Mutational analysis of a minibinder against an Atribacterota flavodoxin-like protein

The starting design was an 84-residue helical minibinder that laid its second and third helices against a flavodoxin-like domain-containing protein from Atribacterota. All structures were computed, and each outcome is a predicted shift in binding rather than a measurement.

Target sequence: MRVAFVYLGKDKALQQSTRYMINAFEKSGHTVKAIEIEDVSSPINLRPYDVIFIGASVVSAFGGKISPEVVNFLKGVAGMEGKKTVAYVRPSLFGTDKALRRLMANMESSGAFVTDFQAIKSDRDAQLLLERQLKKG

Starting binder sequence: NSAFEKFEELFEELKKAKGKDKKAVLRQLERLHRLFRFAALDLAEKIEKDKGKGKKKEEDEKKLQELKIILSDFFDEMQKVKEQ

Predicted structure:
Amino acid sequence: MRVAFVYLGKDKALQQSTRYMINAFEKSGHTVKAIEIEDVSSPINLRPYDVIFIGASVVSAFGGKISPEVVNFLKGVAGMEGKKTVAYVRPSLFGTDKALRRLMANMESSGAFVTDFQAIKSDRDAQLLLERQLKKG
Amino acid sequence: NSAFEKFEELFEELKKAKGKDKKAVLRQLERLHRLFRFAALDLAEKIEKDKGKGKKKEEDEKKLQELKIILSDFFDEMQKVKEQ
Repeated sequence: MRVAFVYLGKDKALQQSTRYMINAFEKSGHTVKAIEIEDVSSPINLRPYDVIFIGASVVSAFGGKISPEVVNFLKGVAGMEGKKTVAYVRPSLFGTDKALRRLMANMESSGAFVTDFQAIKSDRDAQLLLERQLKKG
Repeated sequence: NSAFEKFEELFEELKKAKGKDKKAVLRQLERLHRLFRFAALDLAEKIEKDKGKGKKKEEDEKKLQELKIILSDFFDEMQKVKEQ
């Protein structure tokens, strides 16, 4: 598969979890593109990818607000219509469930089909997501 | 488990369907997928808010993992039928 990971690079915990998952996909023989949102200066087209992982950070103490950079990226991105996508977040103490729902709603507004989601606090959480997405089971 | 039975029925209908009937079954499958996704989100929220430990939480986590597998497989099977 051709896999894209789109994530907020300045959140180091999110970046580390993303790199862990990228490594697992590459070891399984997949082609992976890492897209740090901070590096995107113009709209991009994600149509060439078979599955797209979108990673966001919870940026509020309450209410589950997600990184506005991720929301803005999703408003401008092309090639998402009917696309297989997966949502993941770096959790907070409160509102992680609201943040996941907000992220997935924004992904759906871009036209994507959201097939999975995961709050990732540790490598174990990433492994659970990988077990589903790498089809080992 | 009536939701899994509904899924199986719709999938068998999809294998038999032609033309416009295929589109109608696909729309029903997409709707059912959204219902499963909302159920998985609700279970995830329950697990997050349940600060208890033990077998009940572990059982719910296993159920959530199984629901997420079904959601991913759901999409893959729908795509195979769309490409036929």

On binder helix 2, A40, L41 and A44 gathered around target F117, while R37 formed a salt bridge with target E108, and D42 and E45 with target R101. On helix 3, K68 hydrogen-bonded to the target's F117 backbone, and F75 rested on target K84, F113 and T115. Each mutant was built on and compared with the best design so far, termed the reference. All mutations were in the binder.

The first mutant, A40Y, replaced a small helix 2 residue lying against target F117. Judged against the reference, its predicted hold on the target was looser. No reliable binding pose emerged, possibly because tyrosine was too large for the space beside F117.

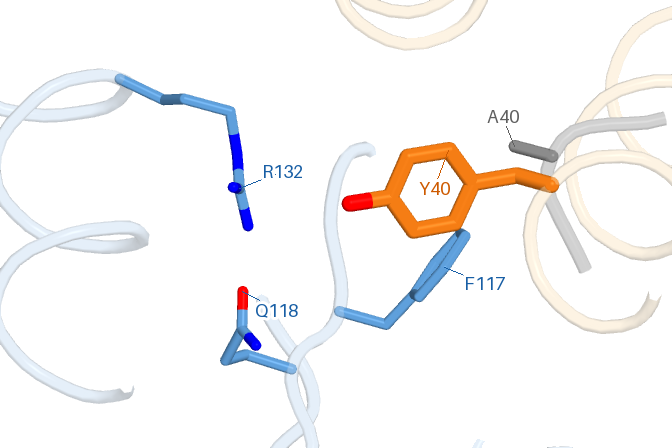
A40Y near target F117, Q118 and R132, with the old side chain gray, the new one orange and target residues blue. Throughout, dashed lines are the polar contacts of just the one model drawn; the text counts only contacts that most of the models share.

L64E, S72E and F75L were combined on helix 3. L64 had grazed target F117, S72 had grazed K84, T115, R132 and Q133, and F75 had packed on K84, F113 and T115. Together they impaired predicted binding. The pose was uncertain, and the cost of shrinking the aromatic side chain could not be separated from that of adding charges.

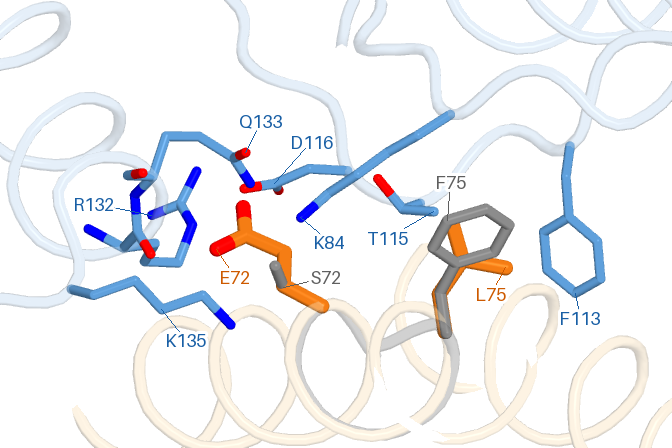
F75L and S72E laid onto the earlier pose, near target K84, F113, T115 and R132.

F38D exchanged a helix 2 phenylalanine with no stable target contact for aspartate. The mutant was predicted to be a far stronger binder and became the reference. D38 made no stable contact either, but binder L71 now packed on target T115, S72 hydrogen-bonded to K84 and D73 paired with K136, while E48 lost a hydrogen bond to the D97 backbone. The benefit was presumably indirect, perhaps through a change in how the helices sat.

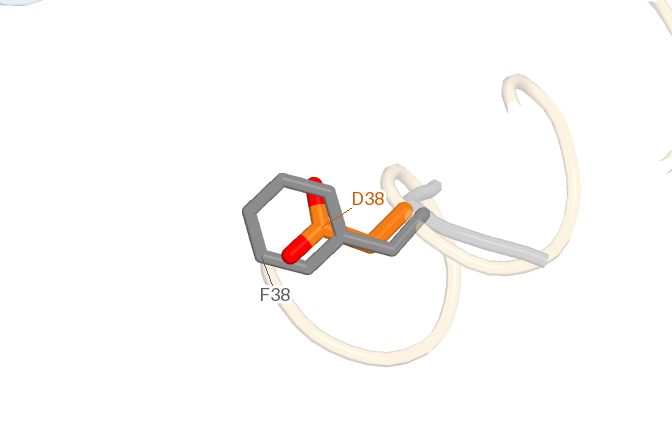
F38D, with no target residue close enough to be drawn.

E48Y, L71V and M78S altered a glutamate near the like-charged target D97 and helix 3 residues resting on T115 and F113, respectively. Their effect on computed binding was negative. Y48 packed on target T96, D97, L100 and A119, and V71 still reached T115, but S78 and binder E30 both lost F113. Uncovering that ring may have outweighed the new packing, although no mutation was isolated.

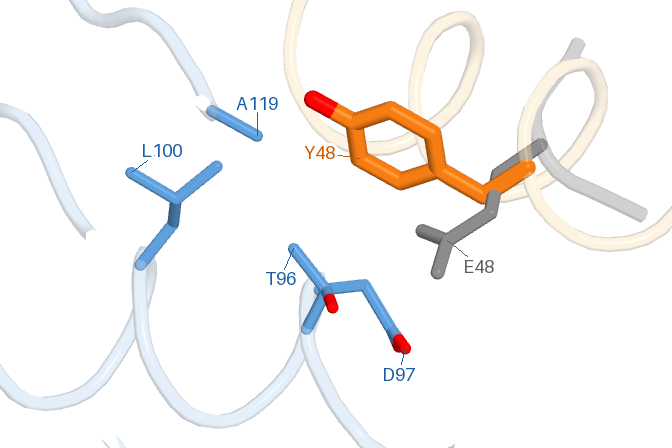
E48Y beside target T96, D97, L100 and A119.

R37G, D42E and K68R were introduced together. R37 had packed on target M104 and paired with E108, D42 had paired with R101, and K68 had hydrogen-bonded to Q118 and the F117 backbone. Set against the reference, the mutant was a weaker binder in the prediction. R68 gained a salt bridge to target D116, but the earlier salt bridges and hydrogen bonds at these positions disappeared. Glycine may also have destabilized helix 2.

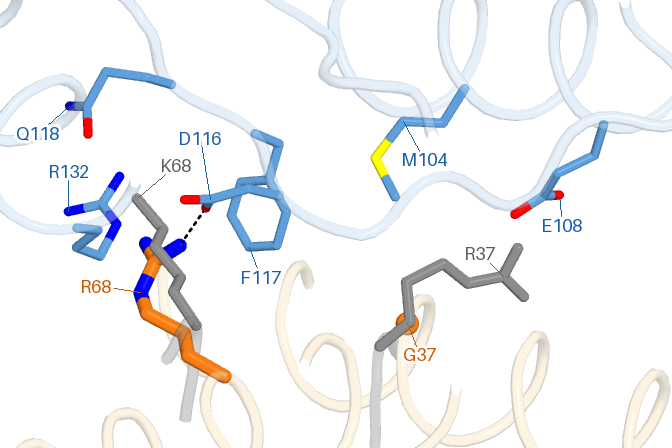
K68R and R37G with target M104, E108, D116, F117, Q118 and R132.

L64I changed a helix 3 residue that only brushed target F117. The modelled hold on the target loosened. I64 made no lasting contact, and although binder R34 and R37 found new partners, L41, A44 and L71 lost their packing on target M104, F117 and T115, respectively. Branching close to the backbone may have shifted the helices.

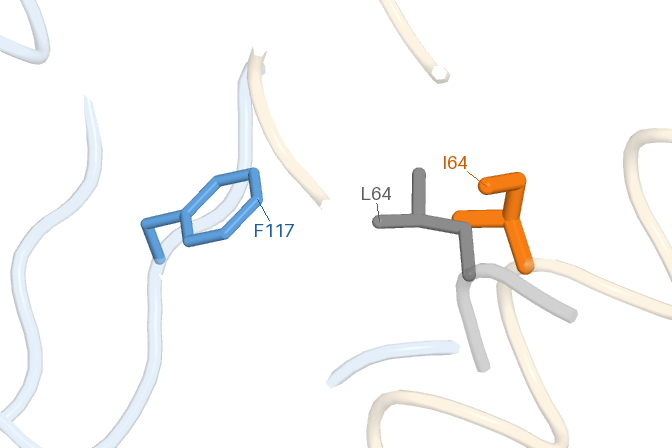
L64I near target F117.

R37F put an aromatic ring in place of the arginine that lay on target M104 and paired with E108. The mutation impaired predicted binding. F37 packed on target M104, V114, T115 and F117, but the salt bridge was gone, as were the binder's E30 contact with F113 and L71 contact with T115. Broader packing apparently could not replace the charge pair.

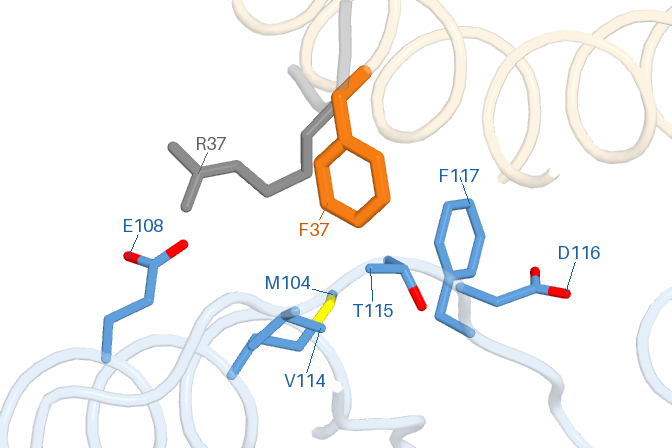
R37F among target M104, E108, V114, T115 and F117.

A40M, E48G and D73A changed the alanine against target F117, the glutamate near D97 and the aspartate paired with K136. The mutant was predicted to be a far weaker binder than the reference. No dependable pose was obtained. Crowding at F117, a glycine within the helix and the missing salt bridge were all plausible contributors.

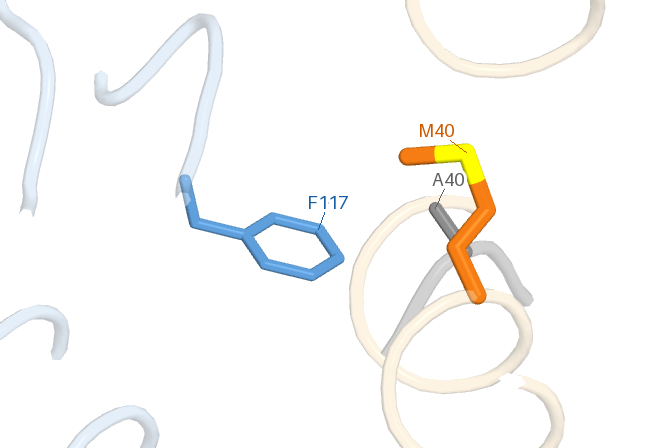
A40M beside target F117.

K68L replaced the helix 3 lysine that packed on target D116, F117 and R132 and hydrogen-bonded to Q118 and the F117 backbone. The effect on modelled binding was negative. Leucine kept the packing on F117 and R132 and removed a positive charge near R132, but could not form the hydrogen bonds. R68 had also lacked them, suggesting that lysine's amino group was particularly well placed.

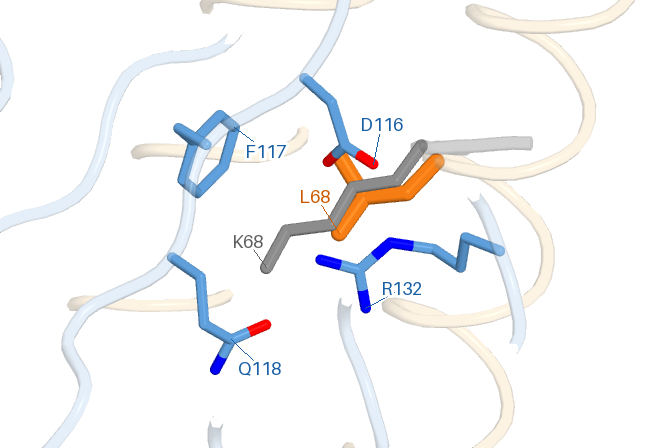
K68L with target D116, F117, Q118 and R132.

E30Y altered a helix 2 glutamate lying on target F113. Set against the reference, the mutant was expected to bind more weakly. Y30 packed on the same ring without gaining other partners, and binder L71 lost T115. The contacts offered little further explanation.

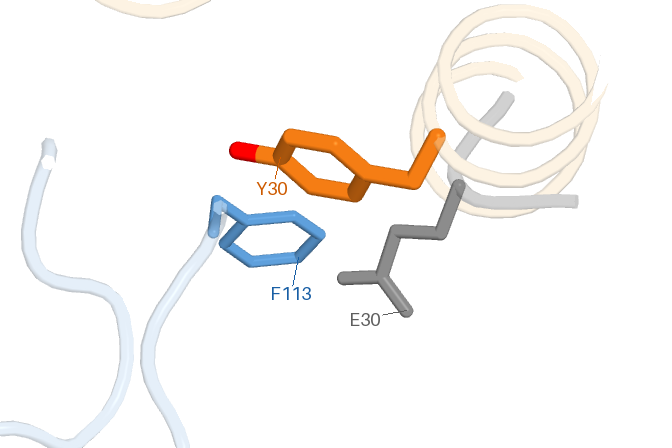
E30Y against target F113.

A44F enlarged a helix 2 residue that had touched only target F117. The predicted hold was firmer, and the mutant became the reference. F44 reached target T96, D97, L100 and A119 as well as F117, although binder D76 lost a salt bridge to K136. The ring probably covered surface that alanine had left open.

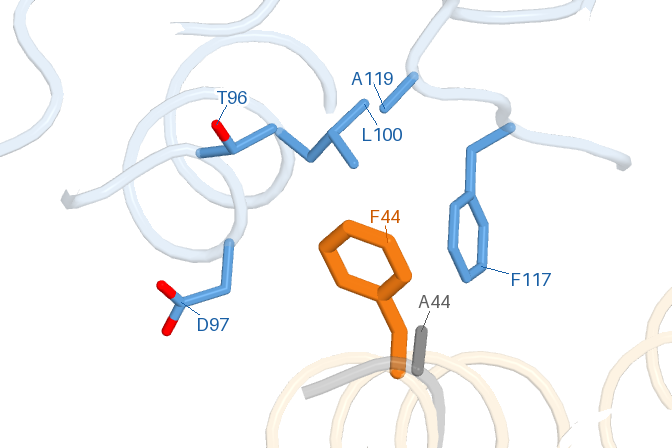
A44F among target T96, D97, L100, F117 and A119.

L41F replaced the leucine one turn away, which packed on target R101, M104 and F117 and made a backbone hydrogen bond to R101. The mutation boosted computed binding and was carried forward. F41 lacked that hydrogen bond but kept the packing and extended it to D97 and L100, while binder F44 withdrew from T96. The larger ring appeared to fill this mostly hydrophobic patch more completely.

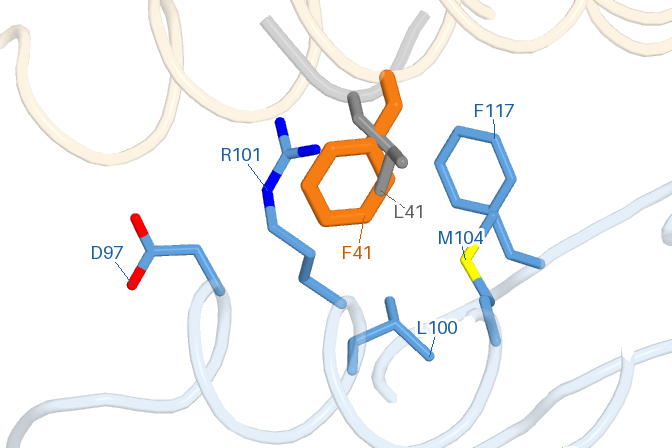
L41F with target D97, L100, R101, M104 and F117.

R37L substituted an aliphatic side chain for the arginine on target M104 and E108. The mutant was a weaker predicted binder than the reference. L37 packed on M104 and F117, but the salt bridge was lost, along with the contact between binder L71 and target T115. Like the glycine and phenylalanine mutants, it pointed to a preference for positive charge opposite E108.

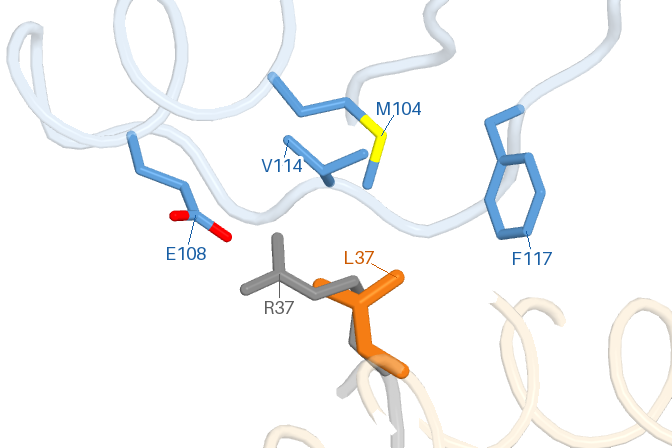
R37L near target M104, E108, V114 and F117.

A40I placed a branched side chain where alanine met target F117. Its effect on predicted binding was neutral, and it was not retained. I40 likewise packed only on F117, while binder D38 paired with target R101 and R37 approached that like charge. The site seemed to accommodate isoleucine more readily than the longer tyrosine, without rewarding it.

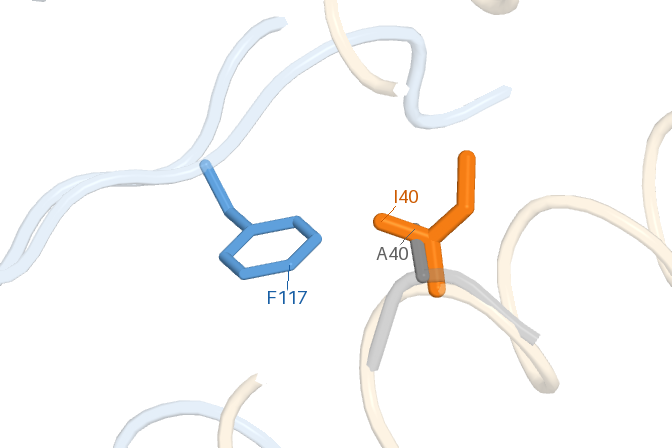
A40I against target F117.

K18Y on helix 1 was combined with R34F and E48N on helix 2. Neither K18 nor E48 had a stable target contact in the reference, and R34 only skimmed target E108. The mutant was predicted to be a stronger binder and became the reference. F34 packed on target E108 and F113, N48 hydrogen-bonded to D97, and Y18 made no lasting contact. Binder H33 also gained a hydrogen bond to the V114 backbone, and M78 packed on F113. Better cover of F113 and a neutral partner for D97 were both plausible causes, but neither was tested alone.

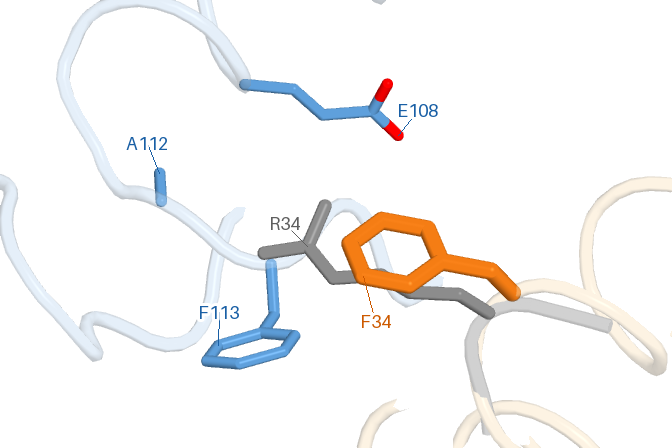
R34F beside target E108, A112 and F113.

F44A restored alanine in place of the ring lying on target D97, L100 and F117. The modelled hold was neither firmer nor looser, and F44 stayed in the reference. A44 touched only F117. The earlier advantage of phenylalanine thus seemed to depend on context, perhaps because binder F41 now covered D97 and L100 too.

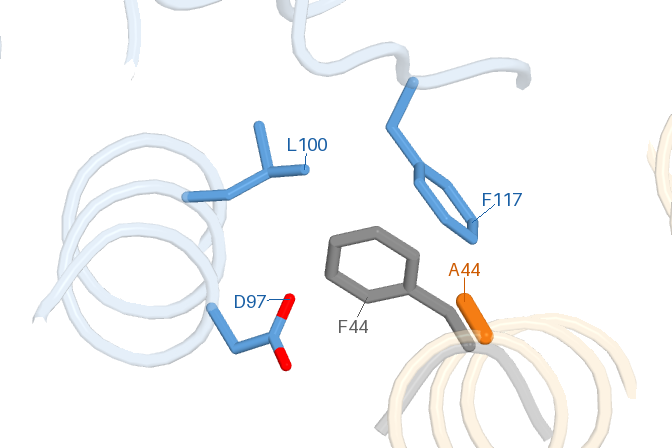
F44A with target D97, L100 and F117.

A3K added a charge at a helix 1 position with no stable target contact. It did not appreciably alter predicted binding and was not kept. K3 also stayed clear of the target, consistent with a site outside the interface.

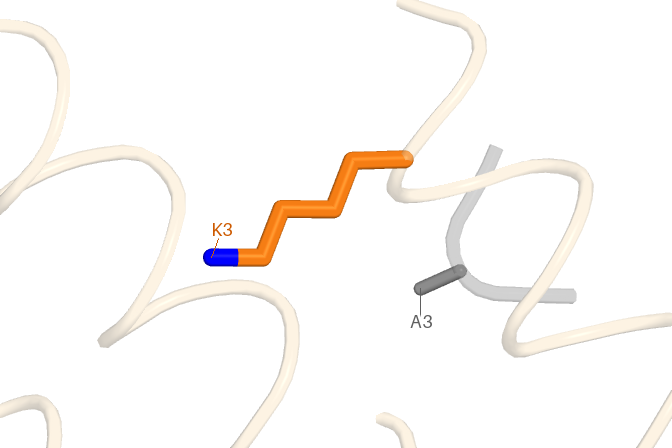
A3K with the old binder laid onto the new pose and no target residue near enough to be drawn.

R31K exchanged one basic residue for another at a helix 2 position that did not engage the target. Computed binding was essentially no different, and the reference stood. K31 kept the charge and formed no steady contact, which probably explained the result.

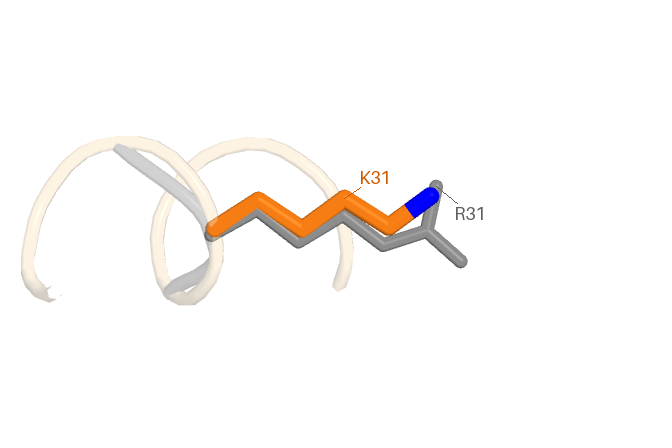
R31K, with no target residue within drawing range.

A40I was tested on the updated reference, where alanine still rested on target F117. The effect on predicted binding was again neutral, and it was not adopted. I40 packed on F117 alone. Binder D38 and D42 paired with target R101, but R37 moved near that like charge and H33 lost its bond to the V114 backbone, changes that may have offset one another.

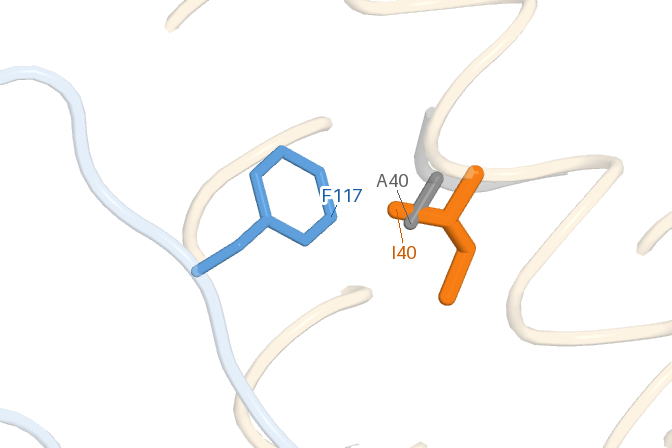
A40I beside target F117.

The best design overall carried K18Y, R34F, F38D, L41F, A44F and E48N. It had a confidently modelled interface and was predicted to bind far better than the starting design.

Final binder sequence: NSAFEKFEELFEELKKAYGKDKKAVLRQLERLHFLFRDAAFDLFEKINKDKGKGKKKEEDEKKLQELKIILSDFFDEMQKVKEQ

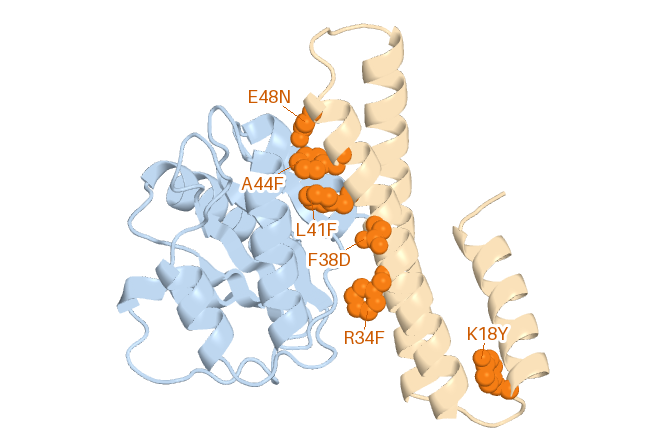
The final complex, with the target pale blue, the binder pale orange and side chains that differ from the start as orange spheres.

The predictions favored aromatic cover of the target's L100, M104 and F117 patch, supplied by phenylalanine at binder position 41. A second ring at 44 helped before F41 was present but was dispensable later. Around this core they favored R37 to pair with target E108 and K68 to hydrogen-bond to the F117 backbone. Aspartate was strongly preferred to phenylalanine at 38, despite lying outside the steady contacts. Less certainly, because they were changed only in combination, the models favored hydrophobic residues at 34, 75 and 78 against target F113, and a neutral hydrogen-bonding residue at 48 facing D97. They argued against hydrophobic replacements for R37 or K68, tyrosine at 30 or 40, and isoleucine at 64. Alanine sufficed at 40, and added packing generally did not pay where it displaced a well-placed charged side chain.